The target is an ESAT-6-like protein from Corynebacterium.

Target sequence: MSFRTTTDVMHSTAGKVDNVNEQVHAELNRLQGVVDSLRGVWKGEAQAAFVNLMVRWNDSARELRSALVSISENIRSNARAFQQVEDDNTAAFR

Starting binder sequence: SEEELEEIVEEFLALGDDLAAVAIEIFEIYREIKDIAEKINSIIYEEYLKPTGNPEKAREEVEKVIAAFEKLFGFLEEIFEELEKLEEEEQ

Here is the predicted structure of the unmutated complex.
Amino acid sequence: MSFRTTTDVMHSTAGKVDNVNEQVHAELNRLQGVVDSLRGVWKGEAQAAFVNLMVRWNDSARELRSALVSISENIRSNARAFQQVEDDNTAAFR
Amino acid sequence: SEEELEEIVEEFLALGDDLAAVAIEIFEIYREIKDIAEKINSIIYEEYLKPTGNPEKAREEVEKVIAAFEKLFGFLEEIFEELEKLEEEEQ
Repeated sequence: MSFRTTTDVMHSTAGKVDNVNEQVHAELNRLQGVVDSLRGVWKGEAQAAFVNLMVRWNDSARELRSALVSISENIRSNARAFQQVEDDNTAAFR
Repeated sequence: SEEELEEIVEEFLALGDDLAAVAIEIFEIYREIKDIAEKINSIIYEEYLKPTGNPEKAREEVEKVIAAFEKLFGFLEEIFEELEKLEEEEQ
């Protein structure tokens, strides 16, 4: 590839965001596994505290992943809009 | 802060109990998430916000990402606090 267009760069950026989203997902799963390993240790107030924390963690994690998806989708939508403008401009100069 | 959590992990290491292994792994997760947050912050600013002229809608989406990371870091710090309580109860 000897030259990249603006839309090619935008698609690459969206892919980078998606890759970050997968890295986040992997660490979220890793934390869940660590906390689950404490299941036999937790009693009473400690058990309730960790359950509450993990519910709030998972909610925030879902928000983060949803926000990253929204950003990658917007980048791709912007790339399509930009390509349409370039196509229109080319047609206007014929 | 990362420095404060690292000191807590070193205290767990000195004790050498079962909770030390857990504290170490959660600290590693903290560091990985911090590296991920720095990576995405660079991508979003340099490759998304800056080229678009930083429109209000794009800025709002980025702020949601930042806020969500801040919440996740806060929960990781709370988990360390609960680990410290468990350690004290076992003593």

All structures and binding outcomes here are computed predictions, and none has been measured.

## Round 1

The binder replacements E25K/I36V/L86Q give much lower predicted affinity than the starting design, which remains the baseline. The variant cannot be placed reliably on the target. Lys25 reverses a charge that paired with target Arg30, Val36 shortens a side chain lying against target Gln23 and Val24, and Gln86 brings a polar group to the site beside target Trp42. Any of these could contribute.

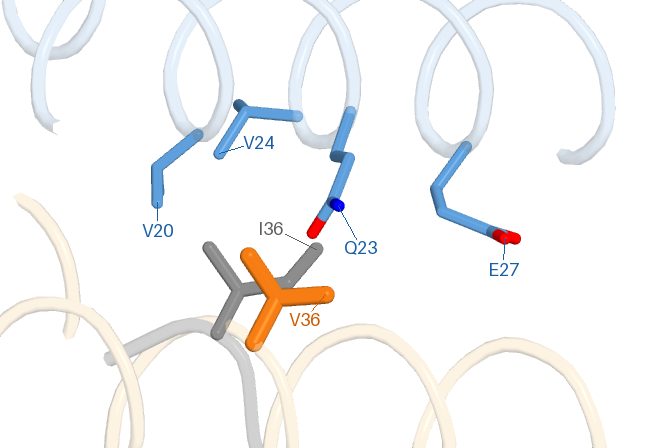
Binder I36V near target Val20, Gln23, Val24 and Glu27, with the old side chain gray, the new one orange and target residues blue. The close-ups each come from a single predicted structure, whose polar contacts are dashed; the description keeps to bonds found in a majority of the models.

## Round 2

A68L/L72I/E82S ranks lower than the baseline. Binder Leu68 adds target Glu63 to its contact with Leu64, and Ile72 keeps the same target neighbors, Trp57, Ser60 and Ala61. The short Ser82 leaves target Ala49 and Phe50 for Trp42. That lost coverage may matter, as may the lower helix propensity of isoleucine and serine.

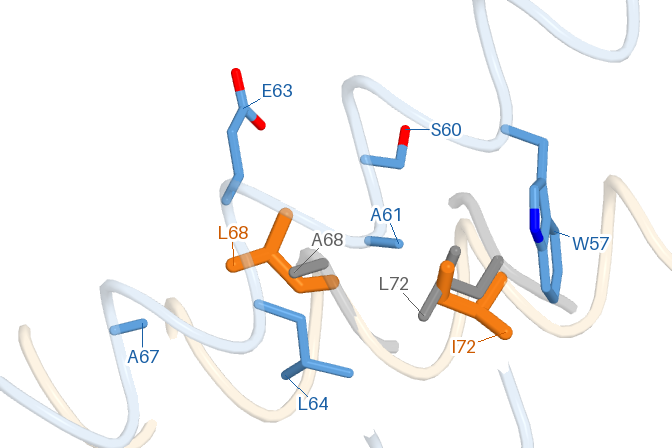
Binder L72I and A68L with target Trp57, Ser60, Ala61, Glu63, Leu64 and Ala67.

## Round 3

The calculation strongly disfavors E25S/K71F/L76K and finds no dependable binding arrangement. Ser25 and Phe71 cannot form the baseline's salt bridges to target Arg30 and Glu63. Binder Leu76 rests against target Leu31 and Trp57, where a lysine would probably pay heavily for burying its charge.

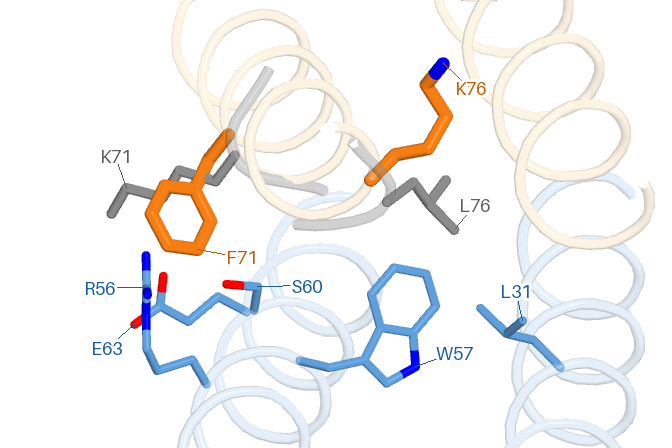
Binder K71F and L76K with target Leu31, Arg56, Trp57, Ser60 and Glu63.

## Round 4

E32N/I43N/L86F is predicted to bind more weakly. Binder Asn32 turns a like-charge encounter with target Glu27 into a hydrogen bond, and Phe86 stays on target Trp42 while trading Ala46 for Val41. However, Asn43 loses touch with target Lys16, and nearby binder Glu47 lets go of target Thr13. Losses at this end of the helix may outweigh the new bond.

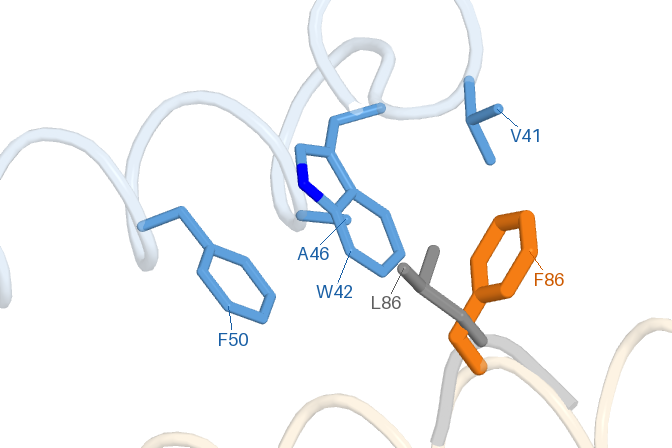
Binder L86F beside target Val41, Trp42, Ala46 and Phe50.

## Round 5

With E28D/K71A/L72F, predicted affinity is lower. Binder Asp28 preserves the salt bridge to target Arg30, but Ala71 gives up the one to target Glu63. Phe72 keeps target Trp57 and reaches Leu64 while leaving Ser60 and Ala61, suggesting that a flat ring fits this spot differently from leucine.

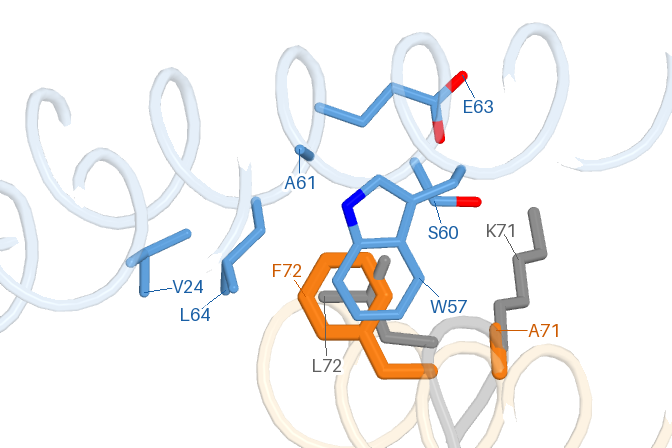
Binder L72F and K71A with target Val24, Trp57, Ser60, Ala61, Glu63 and Leu64.

## Round 6

E47Y/E82V/L83I is predicted to be strongly deleterious, and the modelled complex is too uncertain to interpret. In the baseline, binder Glu47 hydrogen-bonds to target Thr13 and pairs with Lys16, a charge interaction tyrosine cannot supply. Val82 and Ile83 also put adjacent beta-branched residues into a helix facing target Phe50, which could destabilize it.

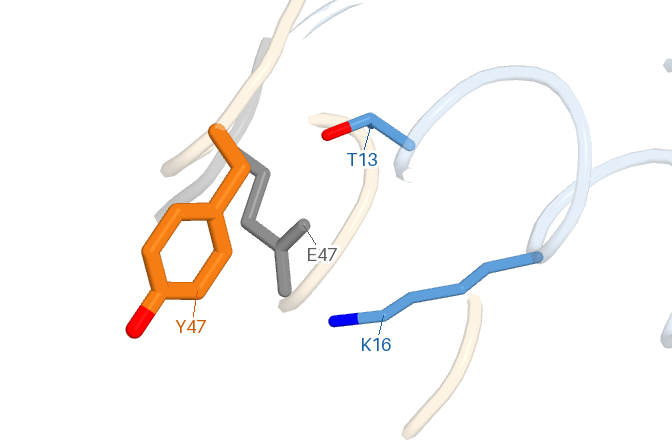
Binder E47Y, laid onto the earlier design's pose, with target Thr13 and Lys16.

## Round 7

I36V/E61D/L86I ranks below the baseline. Each replacement is conservative, yet each sheds something. Binder Val36 keeps target Gln23 but loses Val24, Asp61 keeps its hydrogen bond to target Asn74 but not to Ser70, and Ile86 keeps target Trp42 without Ala46. Small losses of reach appear to add up.

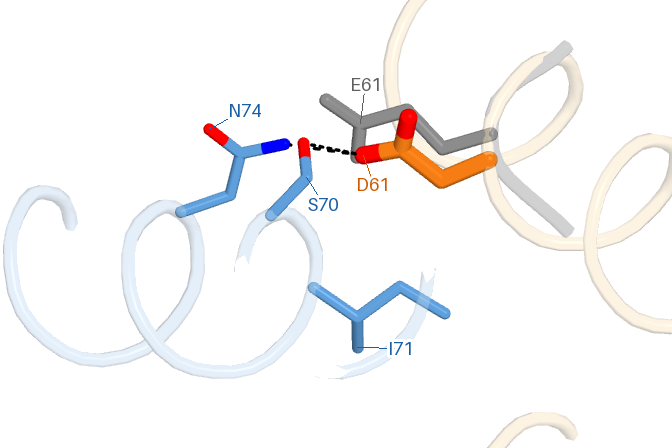
Binder E61D near target Ser70, Ile71 and Asn74.

## Round 8

Predicted affinity falls sharply with E25M/E28L/E78K. Binder Met25 still meets target Val34, but neither it nor Leu28 can pair with target Arg30. Lys78 retains target Leu53 while setting a positive charge beside Arg56, which the glutamate had complemented. Removing the acidic partners of these arginines is a plausible cause.

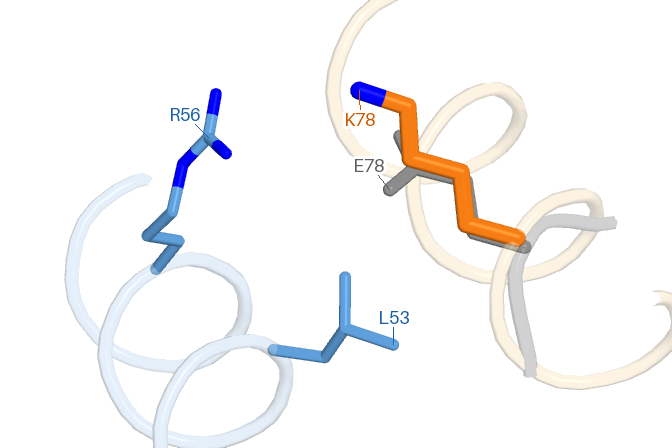
Binder E78K beside target Leu53 and Arg56.

## Round 9

E25K/Y48T/E82P ranks far lower, with no trustworthy placement on the target. The charge reversal near target Arg30 returns, and binder Thr48 lacks the ring that covered target Ile71 and Ile75. Pro82 cannot donate a backbone hydrogen bond, so it may distort the helix facing target Ala49 and Phe50.

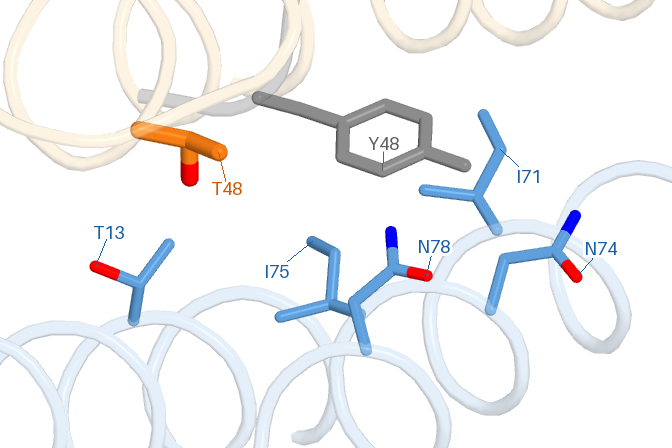
Binder Y48T with target Thr13, Ile71, Asn74, Ile75 and Asn78.

## Round 10

E25Q/E82K/E90A is disfavored by the calculation. Binder Gln25 keeps target Val34 but loses the salt bridge to Arg30, although binder Glu32 picks one up. Lys82 moves from target Ala49 and Phe50 to Leu53, and Ala90 drops a faint contact with target Val41. As in round 2, position 82 leaves its original patch, but its share of the result is unknown.

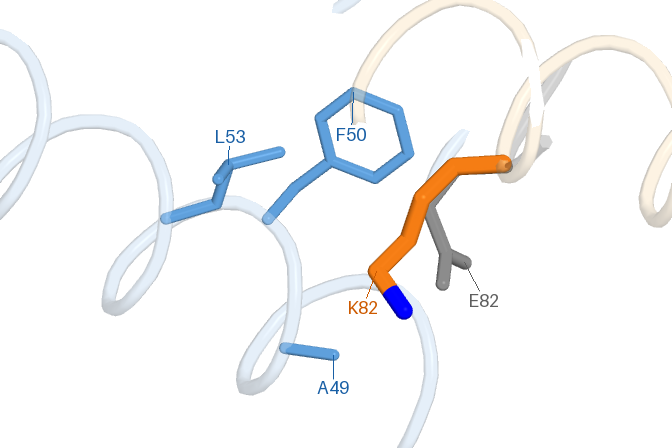
Binder E82K near target Ala49, Phe50 and Leu53.

## Round 11

I40V/E47D/L76Y is predicted to bind much more weakly. The smaller binder Val40 no longer reaches target Val17, and Asp47 keeps the salt bridge to target Lys16 without the hydrogen bond to Thr13. Tyr76 stays against target Trp57 but loses Leu31, suggesting that this nonpolar site suits leucine better than a bulky ring with a hydroxyl.

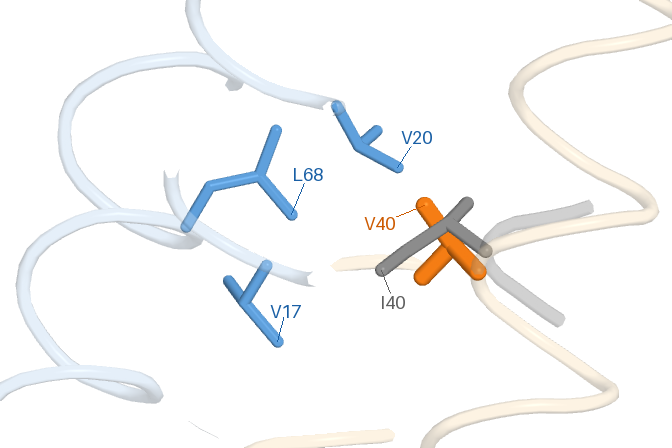
Binder I40V with target Val17, Val20 and Leu68.

## Round 12

The calculation strongly disfavors V22L/K57L/E61A. Binder Leu22 still lies against target Leu38, and Leu57, like the lysine, only grazes target Asn74. The clearest change is at Ala61, which keeps target Ile71 but cannot hydrogen-bond to Ser70 or Asn74. Binder Tyr48 also shifts from target Ile71 to a hydrogen bond with Asn78.

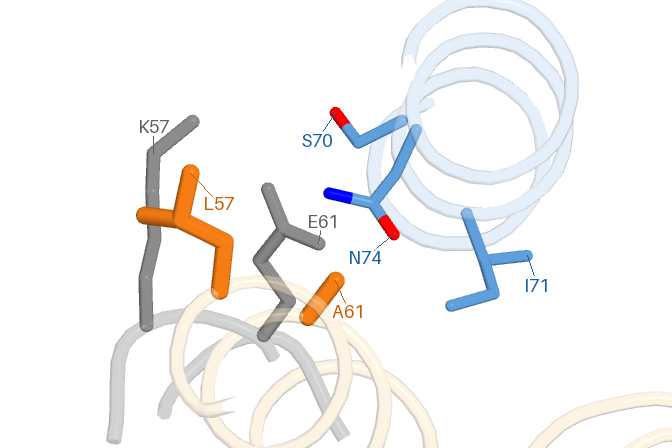
Binder E61A and K57L near target Ser70, Ile71 and Asn74.

## Round 13

I40L/E61V/A68V gives much lower predicted affinity. Binder Val68 adds contact with target Glu63, but Val61 forfeits the hydrogen bonds to target Ser70 and Asn74, and Tyr48 shifts as before. Leu40 misses target Val17, just as valine did. Since leucine and isoleucine are the same size, shape seems to matter at this position.

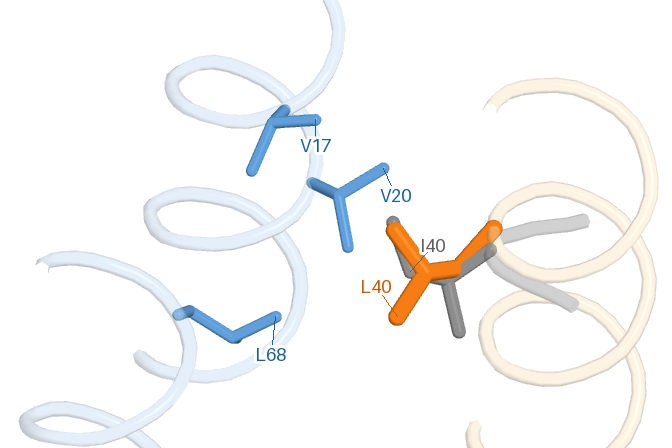
Binder I40L with target Val17, Val20 and Leu68.

## Round 14

E47R/K71R/L72W is predicted to be highly deleterious, and its position on the target is unresolved. Binder Arg71 conserves the charge facing target Glu63, whereas Arg47 would bring a positive charge toward target Lys16. Trp72 may be too large for the space leucine fills beside target Trp57, Ser60 and Ala61.

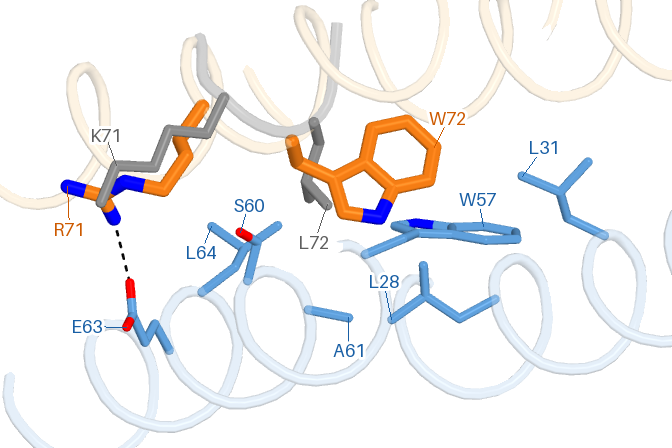
Binder L72W and K71R with target Leu28, Leu31, Trp57, Ser60, Ala61, Glu63 and Leu64.

## Round 15

E32R/A68L/F75N has higher predicted affinity and becomes the baseline. Binder Arg32 converts the like-charge encounter with target Glu27 into a salt bridge, though it sits near target Arg30, which loses its pairing with binder Glu28. Asn75 gives up target Arg56, keeps Trp57 and hydrogen-bonds to Ser60. Leu68 extends from target Leu64 to Glu63, while binder Ile79 and Leu83 gain contact with target Leu53 and Leu38, respectively.

Better polar matching is a likely contributor, but no replacement is tested alone. A68L also appears in the lower-ranked round 2, so it does not guarantee a gain.

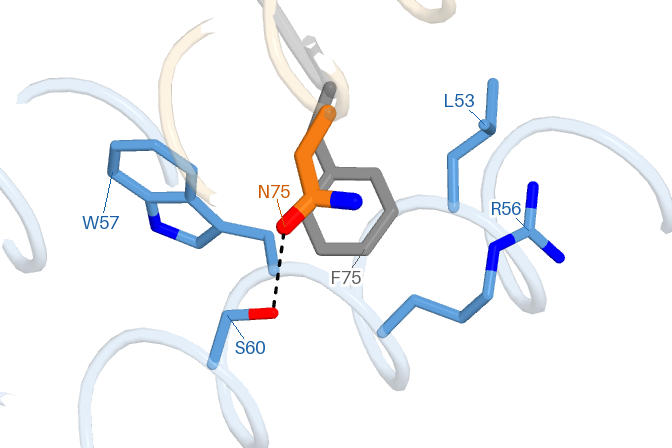
Binder F75N with target Leu53, Arg56, Trp57 and Ser60.

## Round 16

I29N/L72Q/E90Y ranks far below the new baseline and yields no credible complex. Binder Ile29 lies against target Arg30 and Leu31, and Leu72 against target Trp57, Ser60 and Ala61. Putting amides at both sites probably weakens the hydrophobic center of the interface. Position 90 is peripheral, with only a glancing contact to target Val41.

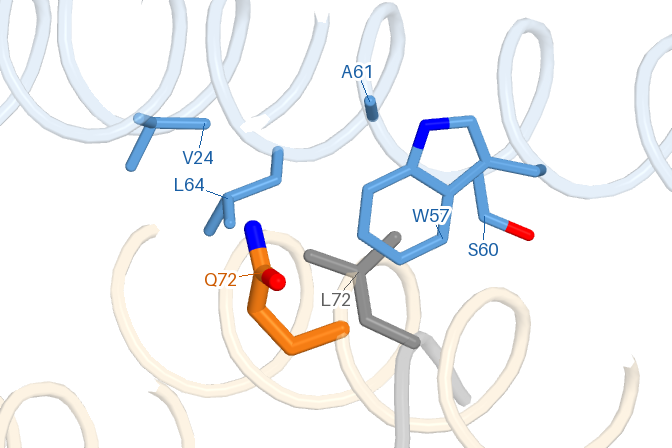
Binder L72Q, laid onto the earlier design's pose, with target Val24, Trp57, Ser60, Ala61 and Leu64.

## Round 17

For I26P/E82I/L86F, predicted affinity is much lower. Binder Pro26 keeps target Val34 but loses Leu31, and may bend its helix. Ile82 preserves the glutamate's contacts with target Ala49, Phe50 and Leu53. Phe86 moves off target Val41 and Trp42 toward Glu45 and Ala46, abandoning a hydrophobic patch that leucine covered.

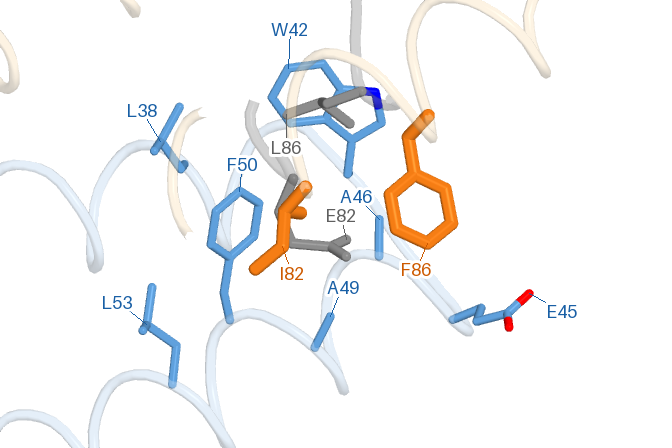
Binder E82I and L86F with target Leu38, Trp42, Glu45, Ala46, Ala49, Phe50 and Leu53.

## Round 18

K39H/P51I/E90K is predicted to bind more tightly and is carried forward. Binder Pro51 had no stable contact, whereas Ile51 reaches target Met10 and Asn78. His39 loses the hydrogen bond to target Gln23 and only brushes Val20, and Lys90 makes no lasting contact.

Nearby, binder Glu47 gains target Ile75 but loses its salt bridge to Lys16, Tyr48 trades target Ile71 for a hydrogen bond to Asn74, and Ile40 loses target Leu68. The added nonpolar surface of Ile51, and perhaps a more regular helix without proline, may outweigh these losses, although its effect is not isolated.

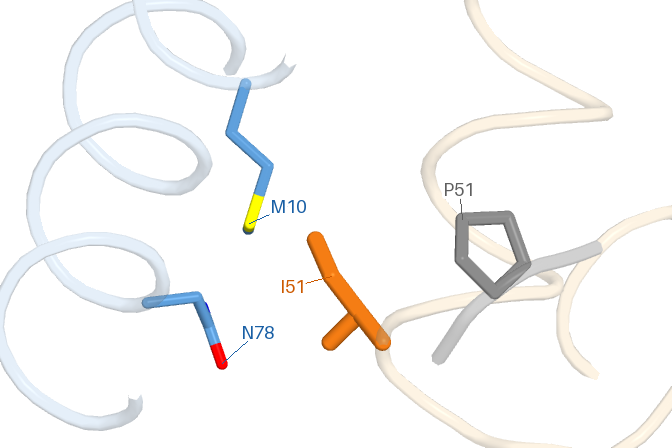
Binder P51I near target Met10 and Asn78, with the old binder laid onto the new pose.

## What the target wants

The best design overall comes from round 18 and carries E32R/K39H/P51I/A68L/F75N/E90K. It ranks higher than the start and has a confidently predicted interface.

Final binder sequence: SEEELEEIVEEFLALGDDLAAVAIEIFEIYRRIKDIAEHINSIIYEEYLKITGNPEKAREEVEKVIALFEKLFGNLEEIFEELEKLEEEKQ

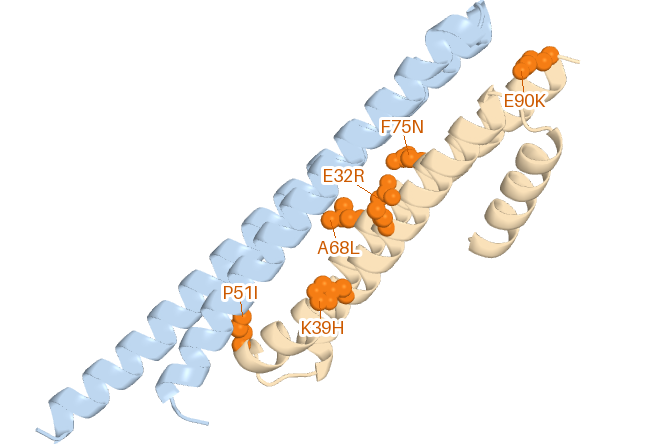
The final complex, with the target pale blue, the binder pale orange and side chains that differ from the start as orange spheres.

The predictions favor a long hydrophobic face built from the binder's second and third helices. At its center, binder Ile26, Ile29, Ile33, Leu72 and Leu76 cover target Leu31 and Trp57, with binder Leu68 and Phe69 against target Leu64. At one end, binder Val22, Leu83 and Leu86 meet target Leu38, Val41, Trp42 and Phe50. Toward the other, binder Ile40 covers target Val17 and Val20, and Ile51 extends the interface to target Met10.

Along the edges, the calculation favors complementary polar groups: binder Arg32 with target Glu27, Lys71 with Glu63, Glu78 with Arg56, Asn75 with Ser60 and Tyr48 with Asn74. Every variant replacing binder Glu25, Glu47, Glu61 or Glu82 ranks lower, so these are best retained, though the starting salt bridges of Glu25 and Glu47 are absent from the final model.

The predictions argue against polar or aromatic replacements at binder positions 72 and 76, changes of shape at 40 and 86, a positive charge at 78, and prolines within the contacting helices. Because every round combines replacements, these preferences are inferred from groups of changes.